# An antibody Fv at the helices and exposed strand of a bacterial lipoprotein

The target, from a Eubacteriales protein annotated with a membrane lipoprotein lipid attachment site: MSCPNCKCNKSKISNDEYEELKEYFKDEIQDYKIVDYIKDNGNHSSYVEVELEDYIVEIEDIDTDNLNLDKVIDALIRNSVK

The starting Fv: VH: EVQLVQSGPELKKPGASVKVSCKASGYTKTRHFLNWVRQAPGQGLEWMGWIFTGTGLTTYADDFKGRFVFSLDTSVSTAYLQISSLKAEDTAVYYCERQGSEGNWGQGTLVTVSS VL: DIQVTQSPSSLSASVGDRVTITCITSTDVGYSMNWYQQKPGKVPKLLISGKNTLQPGVPSRFSGSGSGTDFTLTISSLQPEDVATYYCLQPNLSSRTFGQGTKVEIK

The site is largely acidic. VH lies against a helix carrying E17, E20, L21 and Y24. VL follows a strand through I56 and E58, and its CDR-L3 reaches a hydrophobic patch around F25. Numbering is sequential along each chain, and residues without a VH or VL label belong to the target.

All structures and outcomes here come from a prediction model and may not reflect real binding. Each step edits the baseline, the best design so far, and is carried forward only where stated.

## The helical face and its neighbors

Step 1 makes VH K to N at position 29, VH R to G at 31, and VL L to I at 93. The lysine pairs with E28, the arginine with E20, and the leucine touches F25, Y55 and S80. Together the edits appear to impair predicted binding. No reliable pose emerges, so the cause stays open.

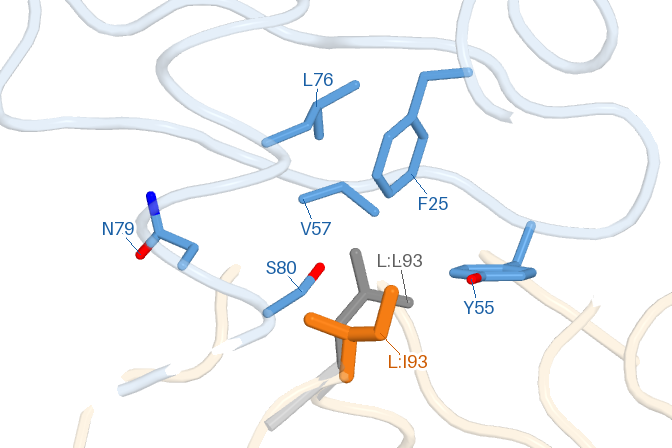
VL L to I at 93, overlaid on the earlier pose near F25, Y55 and S80, with the old side chain gray, the new orange and target residues blue. Each close-up shows one of several predicted models, with close polar atoms joined by dashes; the discussion ignores those that don't recur across predictions.

Step 2 models VH T to V at position 55, which rests on E17 and E20, and VL N to R at 92, which has no steady contact. This appears to enhance predicted binding and becomes the baseline. Valine keeps the same neighbors, and arginine finds no partner. Valine may suit the glutamates' aliphatic stems, or the added charge may suit an acidic target.

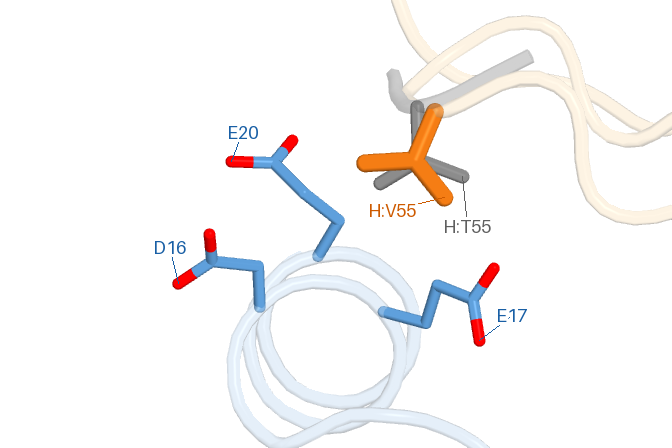
VH T to V at 55, beside D16, E17 and E20.

Step 3 carries VH L to D at position 57, which lies against I13 and E17, and VL S to Y at 32, which hydrogen-bonds to the I56 backbone. Predicted association is strongly disfavored relative to the baseline, and the pose is unresolved. A carboxylate near E17 and a bulky ring against the strand are both plausible causes.

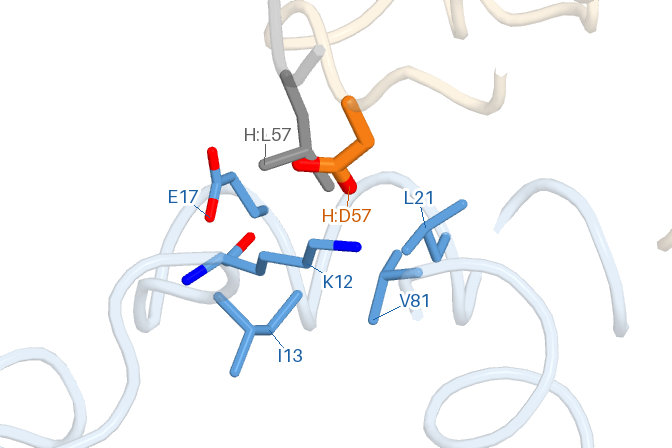
VH L to D at 57, near I13, E17 and V81.

Step 4 changes VH V to T at position 55, VL R to N at 92, and VH Q to S at 99. The first two undo step 2, while the glutamine packs and hydrogen-bonds with Y55. The computed outcome is a decline. Threonine still meets E17 and E20, but serine only grazes D54, and VH K29 loses E28. Either the reversal or the lost Y55 contact could be responsible.

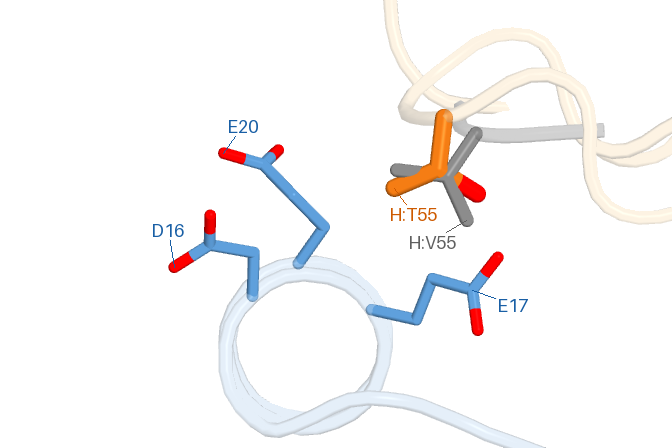
VH V to T at 55, beside D16, E17 and E20.

## The strand edge and its flanks

Step 5 makes three VL edits: D to G at position 28, near the like-charged E60; S to D at 32, bonded to I56; and S to Y at 94, bonded to the N79 backbone. Going by the model, my guess is that they weaken binding. Tyrosine bonds to the L76 and S80 backbones, but aspartate merely rests on I56, and VH F33 loses L21. Those losses may outweigh removing the repulsion.

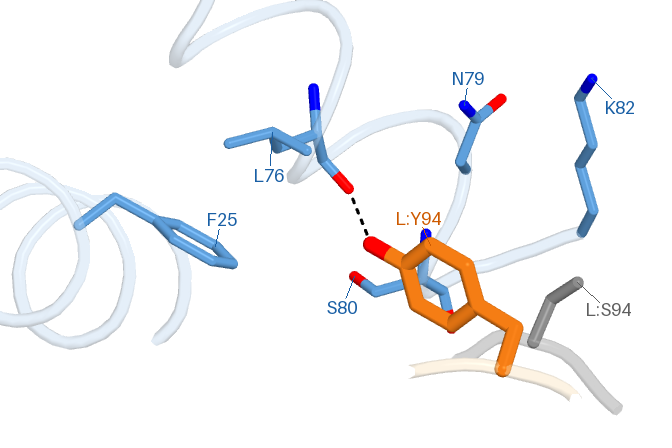
VL S to Y at 94, near L76, N79 and S80.

Step 6 makes VL S to A at position 49 and S to T at 94, where the serines bond to the backbones of D54 and N79, respectively. The pair appears to have little effect on predicted binding. Both bonds go, while threonine still touches S80, suggesting that neither bond is essential.

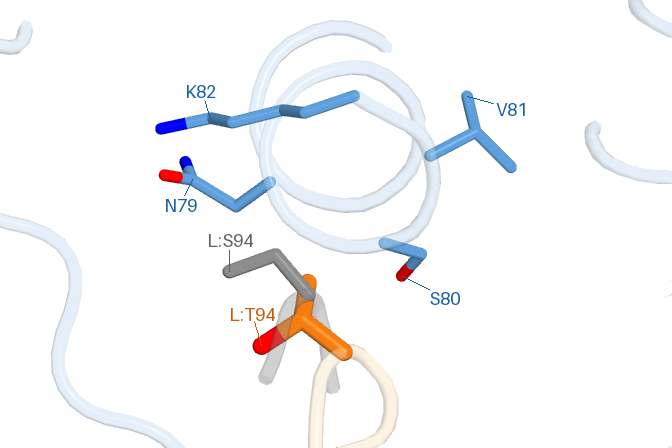
VL S to T at 94, near N79 and S80.

Step 7 models VH F to D at position 52, whose ring covers E20, L21 and Y24, and VL S to Y at 49, beside D54. This appears to impair predicted binding severely, leaving no dependable pose. Aspartate probably replaces good packing with repulsion from E20, and tyrosine may crowd the D54 loop.

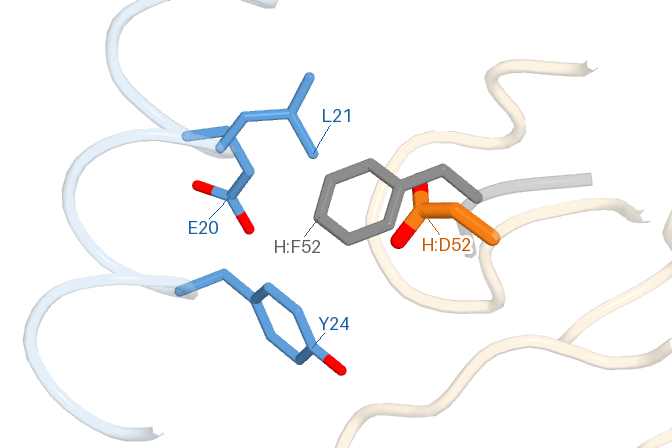
VH F to D at 52, facing E20, L21 and Y24.

Step 8 carries VL V to K at position 29, which only brushes E58, and VL P to M at 91, which has no lasting contact. Predicted association is favored, and this becomes the baseline. Lysine forms a salt bridge with E60, methionine packs against Y55, VL G30 bonds to E58, and VL L93 gains V57 and L76. Charge pairing and fuller packing likely both contribute.

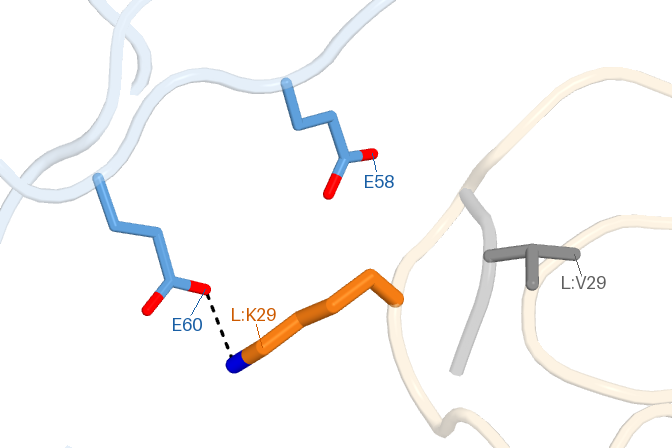
VL V to K at 29, near E58 and E60, with the old binder overlaid on the new pose.

## The hydrophobic patch and surrounding loops

Step 9 changes VH R to Y at position 31, paired with E20; VL K to R at 51, paired with E49; and VL L to P at 93, nestled among F25, V57 and L76. The computed outcome is a steep decline, with no trustworthy pose. Proline may distort CDR-L3 and underfill the patch, though the other edits could matter too.

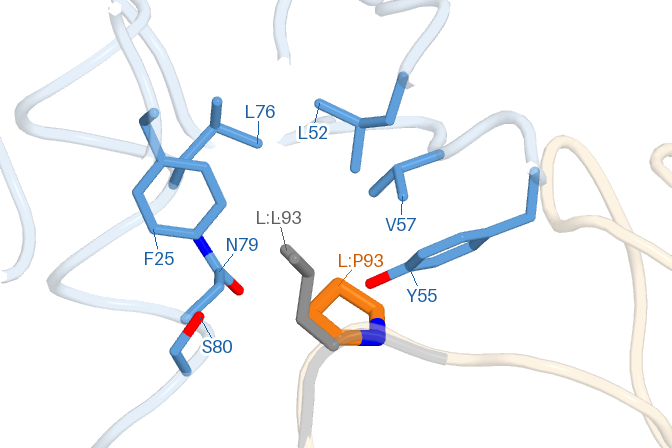
VL L to P at 93, overlaid on the earlier pose near F25, V57 and L76.

Step 10 makes VH R to G at position 31, which lies along E20, E23 and Y24, and VH L to V at 57, which touches I13 and V81. My reading of the prediction is that they greatly weaken binding. Glycine hardly reaches Y24, while valine keeps its neighbors and adds E17. The lost E20 salt bridge may matter here, as may the loss of VL K51's bridge to E49.

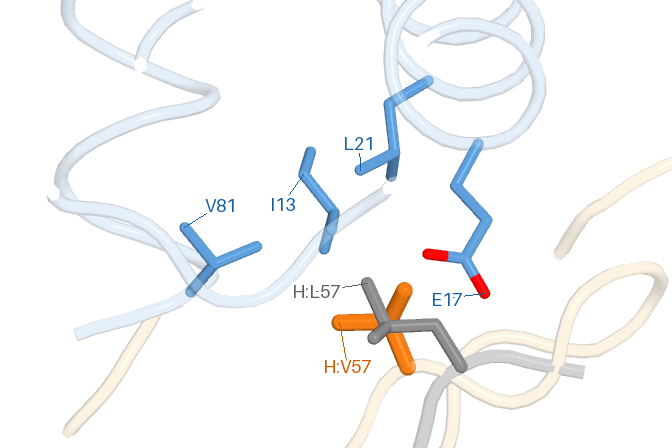
VH L to V at 57, near I13, E17 and V81.

Step 11 makes VH L to K at position 57, against I13 and V81, and VL L to F at 93, in the F25 patch. These appear to impair predicted binding sharply. Lysine only skims K12 and E17. Phenylalanine keeps F25 but misses L76, while VH F33 loses L21, suggesting a poorer hydrophobic fit.

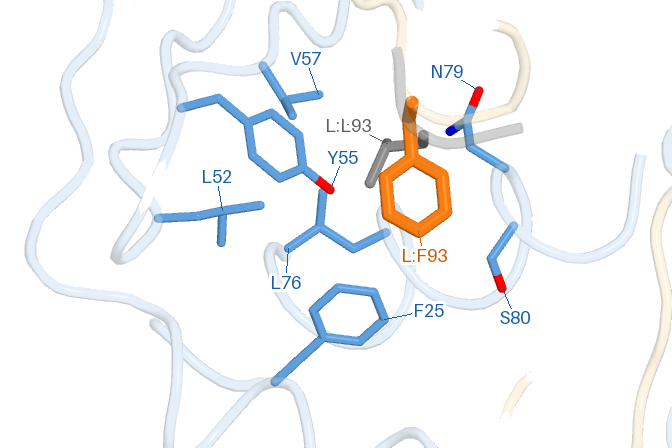
VL L to F at 93, among F25, Y55, V57 and L76.

Step 12 models VH Q to W at position 99, now barely reaching D54 and Y55, and VL L to S at 93, in the same patch. This appears to impair predicted binding. Tryptophan packs against Y55, but serine retains only N79, probably leaving the hydrophobic residues uncovered.

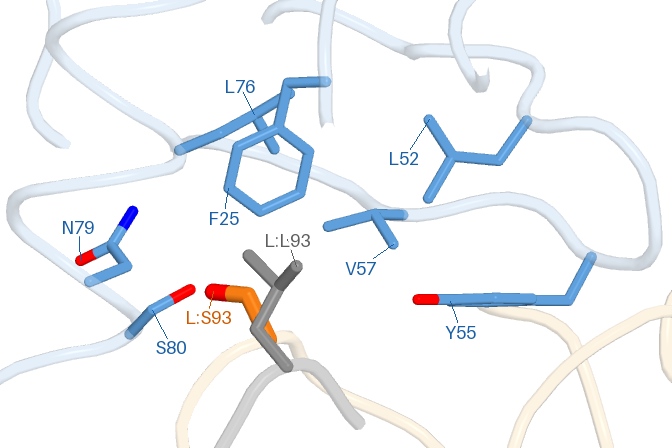
VL L to S at 93, near F25, V57, L76 and N79.

## The strand and the D54 loop

Step 13 carries three VL edits: S to R at position 32, bonded to I56; G to N at 50, grazing D54 and Y55; and S to A at 94, lightly touching N79, S80 and K82. Predicted association is heavily disfavored. Arginine and asparagine barely meet I56, alanine rests on S80, and the bonds to I56 and D54 disappear. The larger side chains may push the strand away.

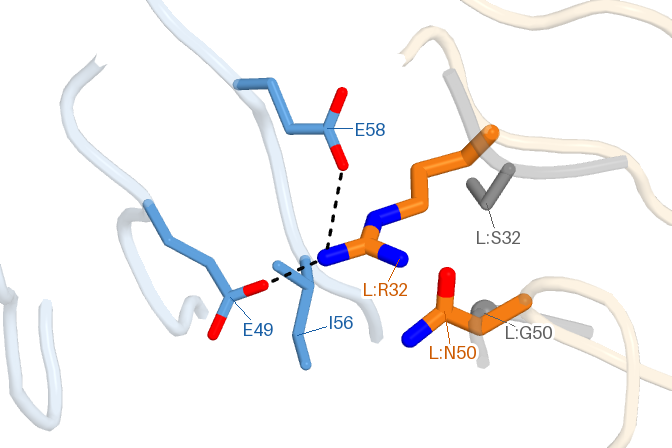
VL S to R at 32 and G to N at 50, near E49, I56 and E58, with the old binder overlaid on the new pose.

Step 14 changes VH Q to D at position 99, close to D54 and Y55, and VL K to V at 29, paired with E60. The computed outcome is a large decline. Aspartate touches Y55, valine has no steady partner, and backbone bonds to D54 and E58 vanish. Both edits make the binder more negative, which likely suits this acidic surface poorly.

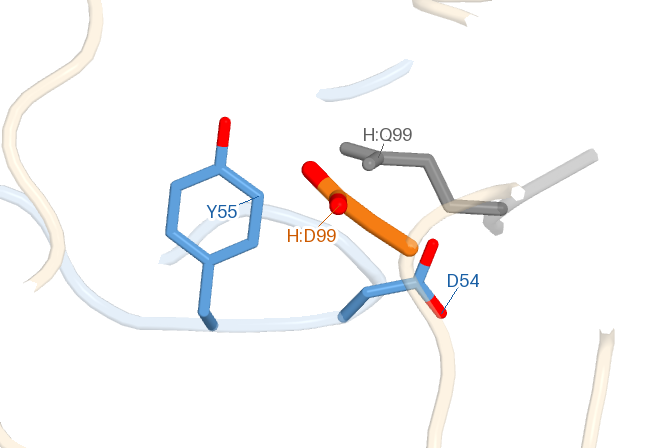
VH Q to D at 99, beside D54 and Y55.

Step 15 makes VH R to G at position 31, paired with E20; VL G to R at 30, whose backbone bonds to E58; and VL N to L at 52, which makes no steady contact. From the model, my guess is that they strengthen binding, and this becomes the baseline. The new arginine keeps the backbone bond, packs against Y47 and forms a salt bridge with E58. Glycine barely touches Y24, and leucine stays clear. The gain at E58 plausibly offsets the loss at E20, so VH R31 is dispensable in this setting.

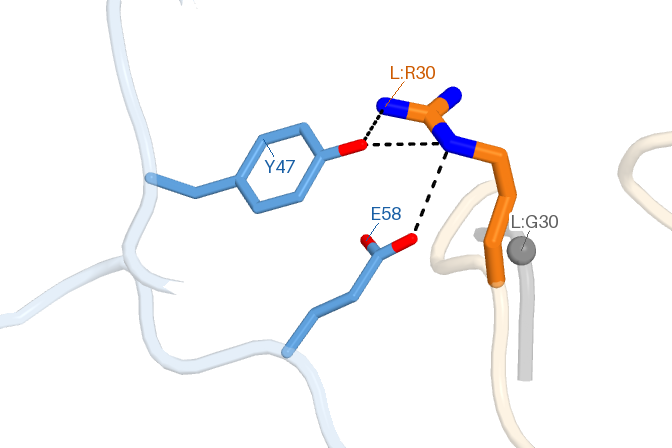
VL G to R at 30, beside Y47 and E58.

Step 16 makes VH L to V at position 57, against I13 and V81, and VL Y to R at 31, now only brushing I56 and E58. They appear to impair predicted binding. Valine again adds E17, arginine forms no salt bridge, and VL L93 loses F25. Positive charge seems to need suitable placement.

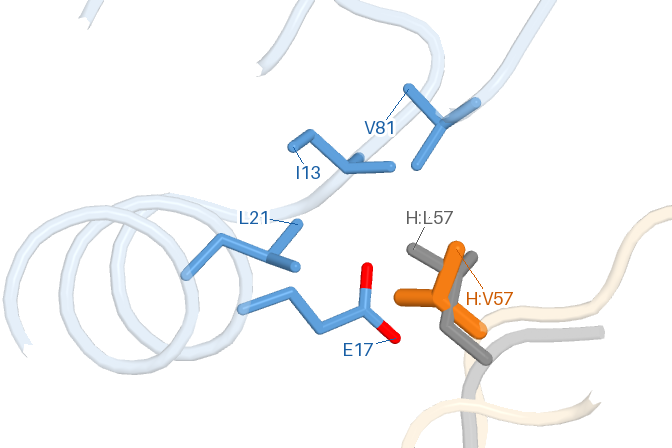
VH L to V at 57, near I13, E17 and V81.

Step 17 models VL S to D at position 32, which touches Y55 and bonds to I56, and VL L to N at 93, in the F25 patch. This appears to impair predicted binding badly, and no convincing pose forms. Charge against the strand backbone and an amide among hydrophobic residues are both likely mismatches.

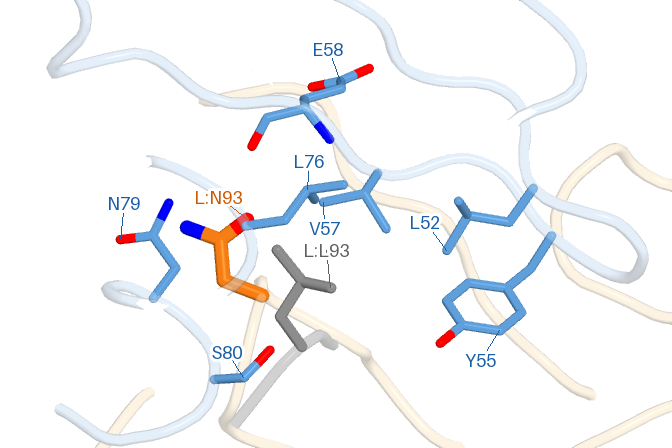
VL L to N at 93, near V57, L76 and N79.

## What the target wants

The best design comes from step 15 and also carries the edits of steps 2 and 8: VH: EVQLVQSGPELKKPGASVKVSCKASGYTKTGHFLNWVRQAPGQGLEWMGWIFTGVGLTTYADDFKGRFVFSLDTSVSTAYLQISSLKAEDTAVYYCERQGSEGNWGQGTLVTVSS VL: DIQVTQSPSSLSASVGDRVTITCITSTDKRYSMNWYQQKPGKVPKLLISGKLTLQPGVPSRFSGSGSGTDFTLTISSLQPEDVATYYCLQMRLSSRTFGQGTKVEIK

It is predicted to bind far better than the start, with moderate confidence in its interface.

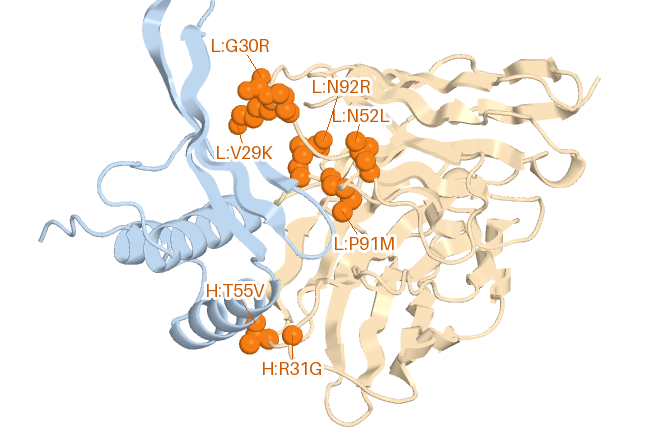
The final complex, with the target pale blue, the binder pale orange and side chains that differ from the start as orange spheres.

The predictions favor hydrophobic cover on the helical side: aromatic VH F33 and VH F52 over L21 and Y24, VH V55 along E17 and E20, and VH L57 against I13 and V81. They also favor VL L93 in the F25, V57 and L76 patch, and VL M91 against Y55.

Along the strand, they favor small, polar VL S32 at the I56 backbone and basic side chains that reach carboxylates, with VL R30 at E58 and VL K51 at E51. VL K29 accompanies an earlier gain, although its E60 bridge is not evident in the final pose.

They disfavor new acidic residues at the interface, bulk at VL position 32, and replacing VH L57 or VL L93. Since edits always come in groups, each single-position preference remains an inference.